Mutating a minibinder against a DUF2732 protein

The starting design is a helical minibinder of 92 residues that lies against the helices of its target, a DUF2732 domain-containing protein from Morganellaceae. Every structure and binding outcome described here is computed, not measured.

Target sequence: MDIEQLIKINREDERKAMAERSASRLENIASHILANKLDHAASAELLMSEAENIEHQAQELEYV

Starting design: SIVEKIIKFVKDPTEETKKELMEEMDKAAKEGSPEALLFLISAGLLLGEIFANKEFLKNAKKYIKEFAKKSGEVDPEVTEKQLSIFREIAKL

Predicted structure:
Amino acid sequence: MDIEQLIKINREDERKAMAERSASRLENIASHILANKLDHAASAELLMSEAENIEHQAQELEYV
Amino acid sequence: SIVEKIIKFVKDPTEETKKELMEEMDKAAKEGSPEALLFLISAGLLLGEIFANKEFLKNAKKYIKEFAKKSGEVDPEVTEKQLSIFREIAKL
């Protein structure tokens, strides 16, 4: 297995791990919304907070 | 369909597949049902994080603002089914 194959496999593993964590966070948000019977406005606040957390993390990864 | 275009983008992430997906997402958002918006929000957040893509996050925020204007309760069965699709996409 050459170096290019190892890099590709590692990137795929990281992407899958990130996707699983992201899906789990969305699932937790959905469970909270349903358990507390939040309306659309309250639900939107939670979703916006998650979007801003994701955006902040993405900015830290974009080094100049 | 939008699910088909999501799968196409995840398997072949190019500017063209991204643009096709985003155009389809924007079309679905114009129909504006709370269920469609919730799906589009979830897709935008997931894809924005996985691919570190600011355009998906920007669209997700736009859809969240439209979602906040809706009335009634969030439908639990539709929400759960939509999230299961994203768990399967995450395995790709």

The binder's third helix rests I41, L45, L46 and I50 on a surface that includes target A19, A23, L26, L47 and I54. Its fourth helix runs along target A44, M48 and E55, the following loop meets target I33 and H40, and its fifth helix reaches target A19, E27 and L34. Each design is made from, and compared with, the best so far, called the baseline.

Problem. What does S42L, in the binder's third helix, do to the starting design?

Solution. Predicted affinity rises. Serine only grazes target L26, whereas leucine packs against it, probably giving that hydrophobic side chain better cover than a small hydroxyl group can. Contacts also shift along the binder's fifth helix, where L83 gains target A30 and A90 leaves target A19. S42L joins the baseline.

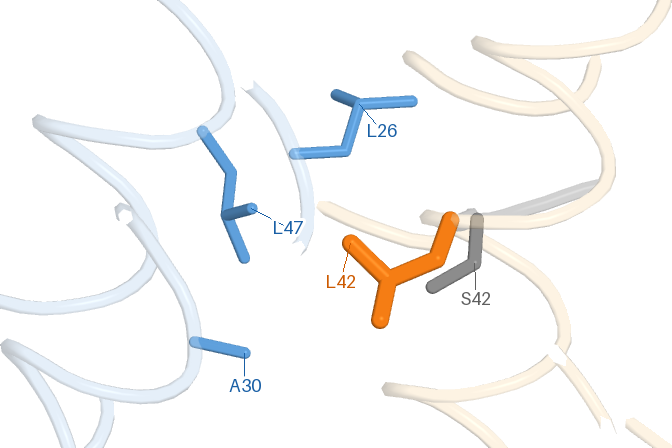
S42L beside target L26, A30 and L47, with the old side chain gray, the new one orange and target residues blue. Only one of the repeated predictions is pictured each time, with dashes for its possible hydrogen bonds; the description keeps to bonds found in a majority of the models.

Problem. How does the design fare with L92R, at the binder's C-terminus?

Solution. The mutation is predicted to be harmful. Leucine brushes target R15 and K16, while arginine finds no stable partner. A plausible reason is that a positive charge is unwelcome near these positive target residues. The baseline keeps L92.

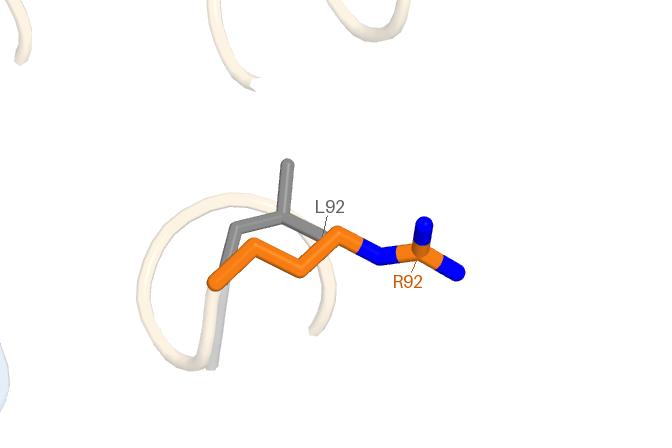
L92R, with no target residue near enough to be drawn.

Problem. What follows when L45A shortens a side chain in the binder's third helix?

Solution. Predicted affinity is about the same. Leucine lies against target L26, A51 and I54, and alanine retains only L26. Binder L57 picks up target A51, which may offset part of the loss. The mutation is not carried forward.

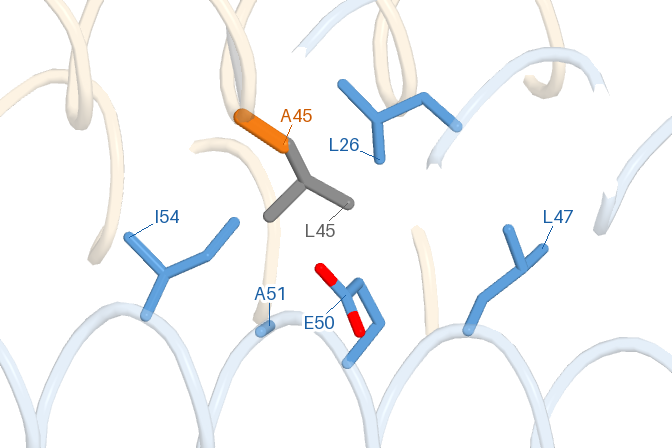
L45A with target L26, L47, E50, A51 and I54.

Problem. L57K puts a charge in the binder's fourth helix. What is its effect?

Solution. Predicted affinity falls. Leucine packs against target I54 and E55, but lysine only skims these and A58. Although lysine could in principle pair with the glutamate, no such salt bridge appears, so the design seems to give up nonpolar packing for little return. L57 stays.

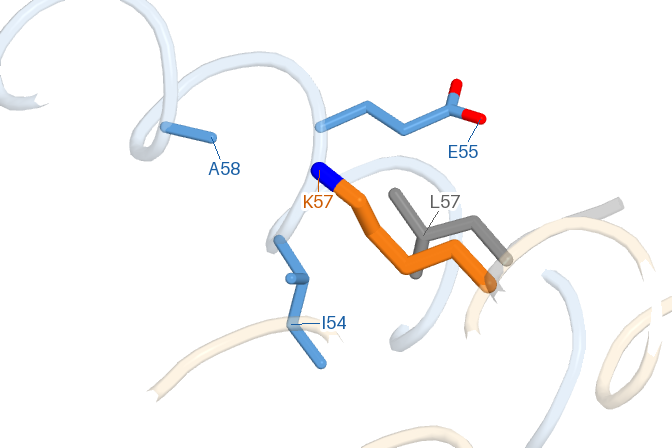
L57K with target I54, E55 and A58.

Problem. What happens when K70G removes a side chain from the loop after the binder's fourth helix?

Solution. The change is predicted to be harmless. Lysine rests on target H40 and makes a backbone hydrogen bond to it, whereas glycine hardly reaches it. Binder F67 gains its own backbone hydrogen bond to that histidine, perhaps compensating. The baseline is unchanged.

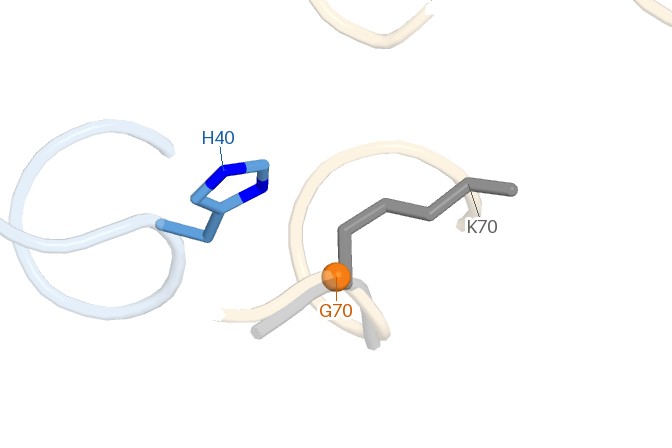
K70G beside target H40.

Problem. How does L83W, in the binder's fifth helix, compare with the baseline?

Solution. It lowers predicted affinity. Leucine sits on target A30, while tryptophan lies on target E27 instead. The large ring may fit poorly over the alanine and disturb the surrounding interface, where binder F67 loses target S43 and binder E73 loses target K37, although other contacts form. L83 is retained.

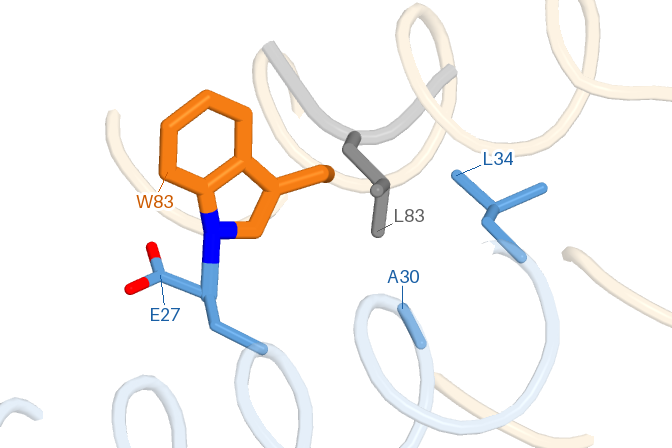
L83W with target E27, A30 and L34.

Problem. What comes of I50W, in the binder's third helix?

Solution. This mutation is predicted to be harmful. Isoleucine contacts target R15 and A19, and tryptophan, despite its size, keeps only A19. The compact, branched side chain probably fits better beside the arginine's hydrocarbon stem. The baseline keeps I50.

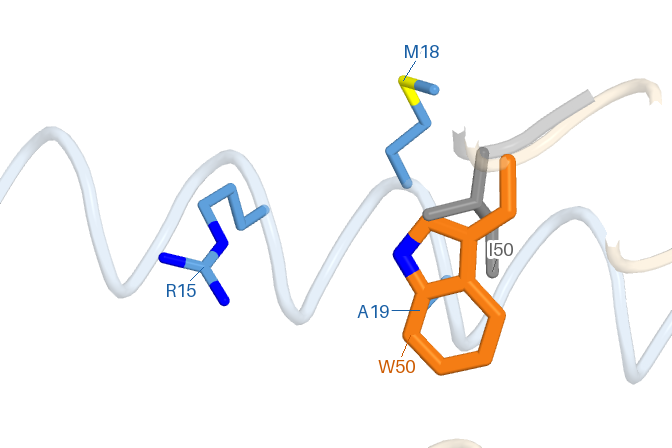
I50W with target R15, M18 and A19.

Problem. T79L replaces a threonine in the binder's fifth helix. How does the design respond?

Solution. The mutation is predicted to be helpful. Threonine packs against target L34, and leucine extends that contact to target A30. Both are nonpolar, so trading a hydroxyl group for a longer hydrocarbon side chain likely buries the patch more fully. The baseline now carries S42L and T79L.

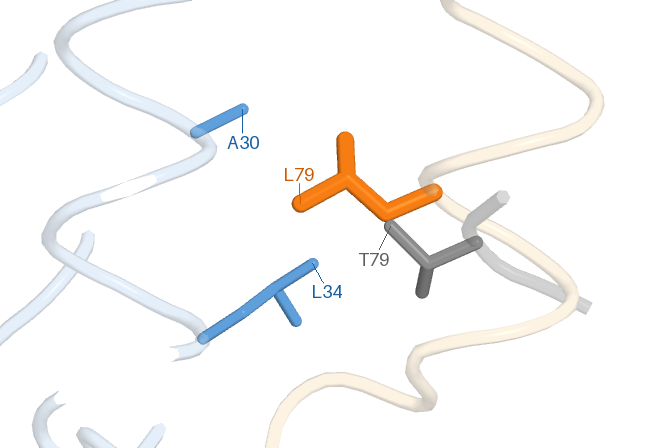
T79L with target A30 and L34.

Problem. What does L46M do in the binder's third helix?

Solution. Predicted affinity rises. Methionine meets the same target residues as leucine, S22, A23 and L26, so its partners alone do not explain the gain. Its flexible chain may let the helices settle differently: binder V10 gains a backbone hydrogen bond to target R15 and binder L83 reaches target L26, while binder E49 loses its hydrogen bond to target S22 but escapes the like charge of target E50. L46M joins the baseline.

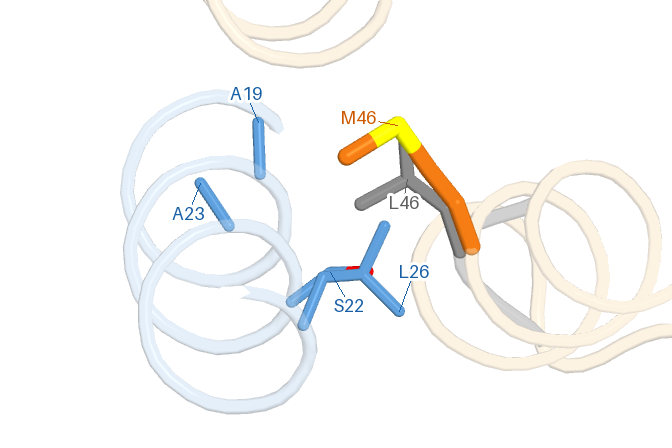
L46M with target A19, S22, A23 and L26.

Problem. How does V74Q, in the loop before the binder's fifth helix, affect the design?

Solution. Predicted affinity falls sharply. Valine nestles against target I33, whereas glutamine abandons it and only grazes target H40. Farther away, binder M46 loses target S22 and A23. This suggests that valine is a hydrophobic anchor whose replacement by a polar amide shifts the wider interface. V74 stays.

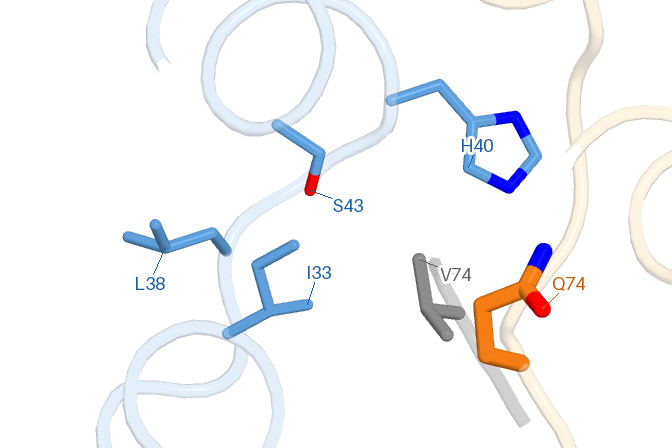
V74Q with target I33, L38, H40 and S43.

Problem. Back at the binder's C-terminus, what is the result of L92V?

Solution. It is predicted to be harmless. In this baseline L92 makes a backbone hydrogen bond to target R15, and valine has no lasting contact. Since that link appears dispensable, the earlier arginine penalty more likely reflects charge than lost contact, though the baselines differ. The mutation is not adopted.

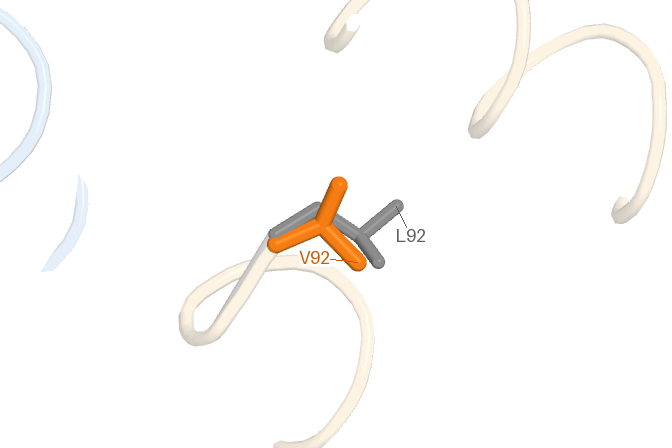
L92V, with no target residue close enough to show.

Problem. E73D shortens an acidic side chain in the loop between the binder's fourth and fifth helices. What follows?

Solution. Predicted affinity holds steady. Aspartate gives up glutamate's packing against target D39 but preserves the backbone hydrogen bond to target H40. The backbone may therefore matter more here than side-chain length. The baseline keeps E73.

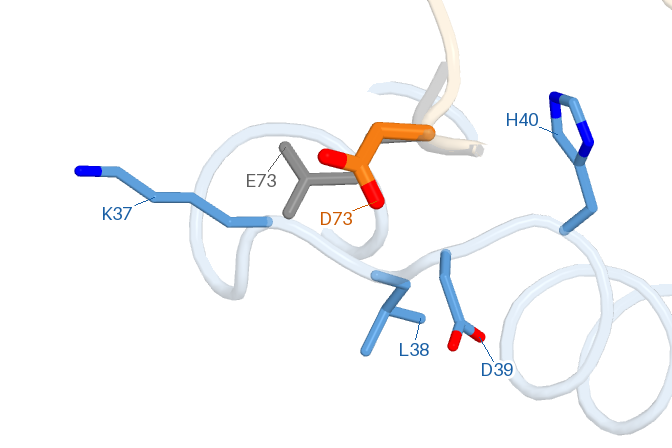
E73D with target K37, L38, D39 and H40.

Problem. How does the design fare with L79H, in the binder's fifth helix?

Solution. The mutation is predicted to be very harmful. In this baseline leucine covers target A30, I33 and L34, and histidine loses I33. Binder M46 also parts from target S22 and A23, as it does with V74Q. A flat, polar ring is probably a poor match for this hydrophobic patch, consistent with leucine also outperforming threonine. L79 remains.

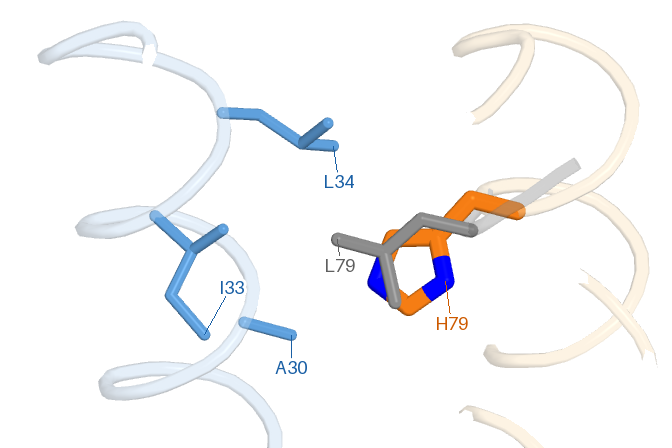
L79H with target A30, I33 and L34.

Problem. What happens when L83V puts a smaller residue in the binder's fifth helix?

Solution. There is little change in predicted affinity. Leucine now contacts target L26 and A30, and valine keeps L26 while exchanging A30 for E27. Taken with the tryptophan result, this suggests that the site accepts modest aliphatic side chains more readily than a bulky ring. The baseline stands.

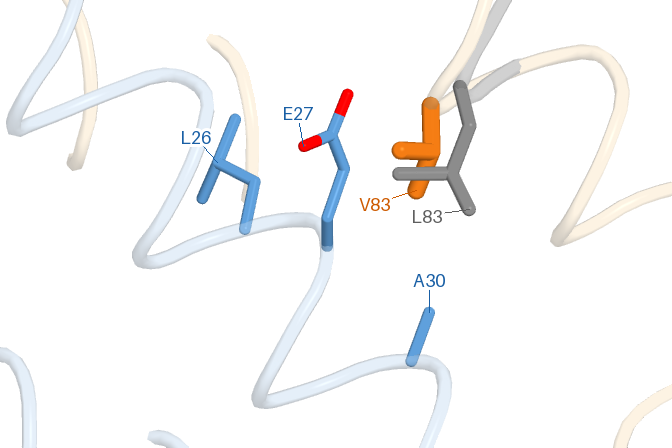
L83V with target L26, E27 and A30.

Problem. What is the effect of L57M, in the binder's fourth helix?

Solution. The swap is predicted to be harmless. Methionine preserves leucine's packing against target I54 and E55 and adds target A51, without evident benefit. The contrast with lysine suggests that nonpolar character counts for more here than exact shape. L57 is kept.

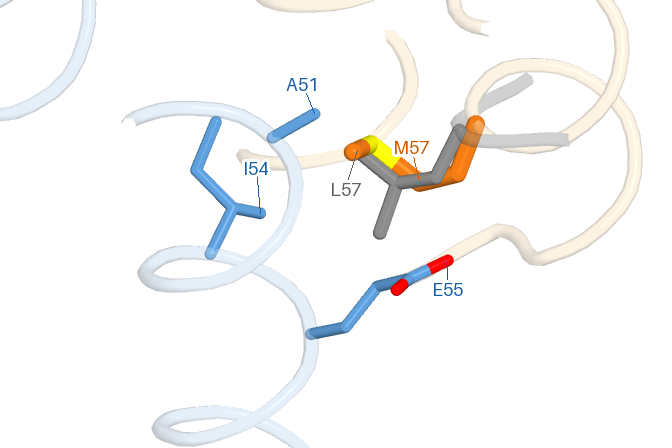
L57M with target A51, I54 and E55.

Problem. How does E80D, in the binder's fifth helix, compare with the baseline?

Solution. Predicted affinity is essentially unchanged. Glutamate and aspartate each make only glancing contact with target L34 and carry the same charge, so little seems to be at stake. The mutation is not carried forward.

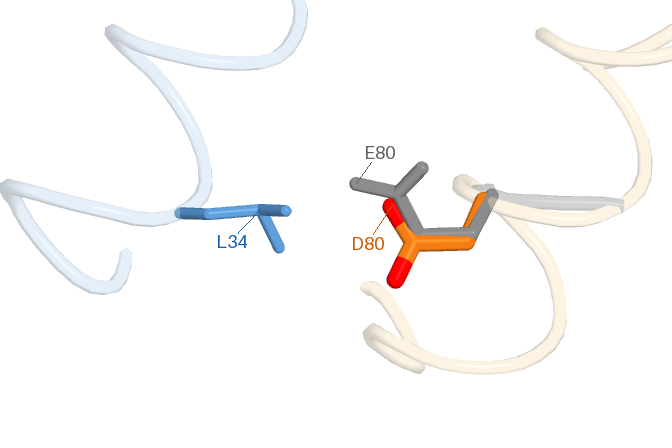
E80D beside target L34.

Problem. I41V trims a side chain in the binder's third helix. What does that do?

Solution. It is predicted to be harmless. Valine rests on target L47 just as isoleucine does, so the smaller branched side chain apparently suffices. The baseline keeps I41.

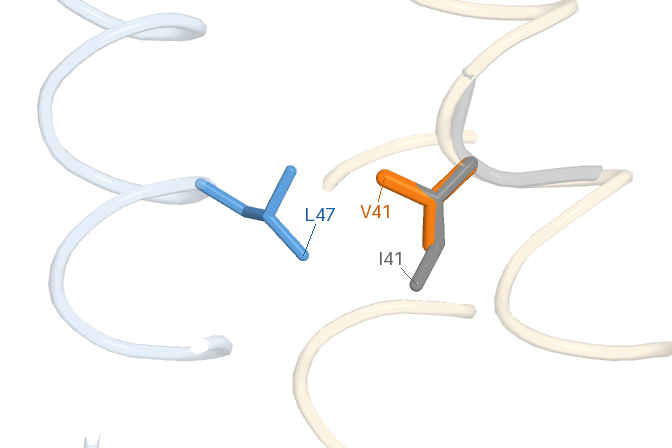
I41V beside target L47.

The best design overall combines S42L, L46M and T79L. It is predicted to bind far better than the starting design, and its interface is modelled with confidence.

Final design: SIVEKIIKFVKDPTEETKKELMEEMDKAAKEGSPEALLFLILAGLMLGEIFANKEFLKNAKKYIKEFAKKSGEVDPEVLEKQLSIFREIAKL

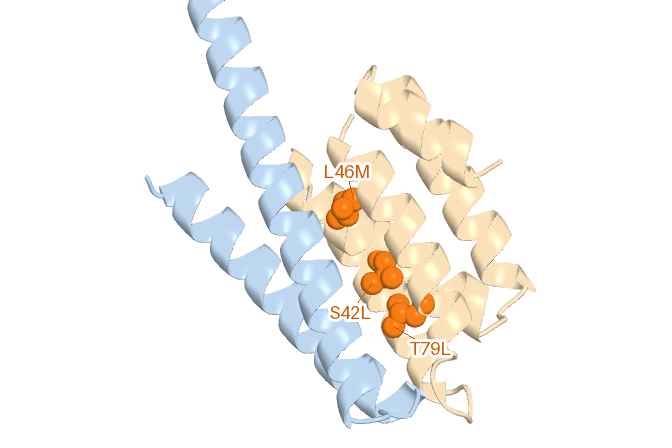
The final complex, with the target pale blue, the binder pale orange and the side chains changed by S42L, L46M and T79L as orange spheres.

Against this target, the predictions favor aliphatic or flexible hydrophobic side chains along the nonpolar faces of its helices. Around target L26, they prefer leucine at binder position 42 and methionine at 46. The patch of target A30, I33 and L34 appears the most sensitive, calling for leucine at binder position 79 and a nonpolar residue such as valine at 74. Leucine or methionine serves at binder position 57, against target I54, and leucine or valine at 83.

The modelled interface also holds target H40 through backbone hydrogen bonds from binder residues 70 to 73. Binder E49, K54, K61 and R87 form salt bridges with target R25, E62, E55 and E27, respectively, though no design tests these directly. Smaller side chains are individually tolerated at binder positions 41, 45, 70, 73, 80 and 92. The predictions favor avoiding tryptophan at binder positions 50 and 83, positive charge at 57 and 92, and above all polar replacements such as glutamine at 74 and histidine at 79.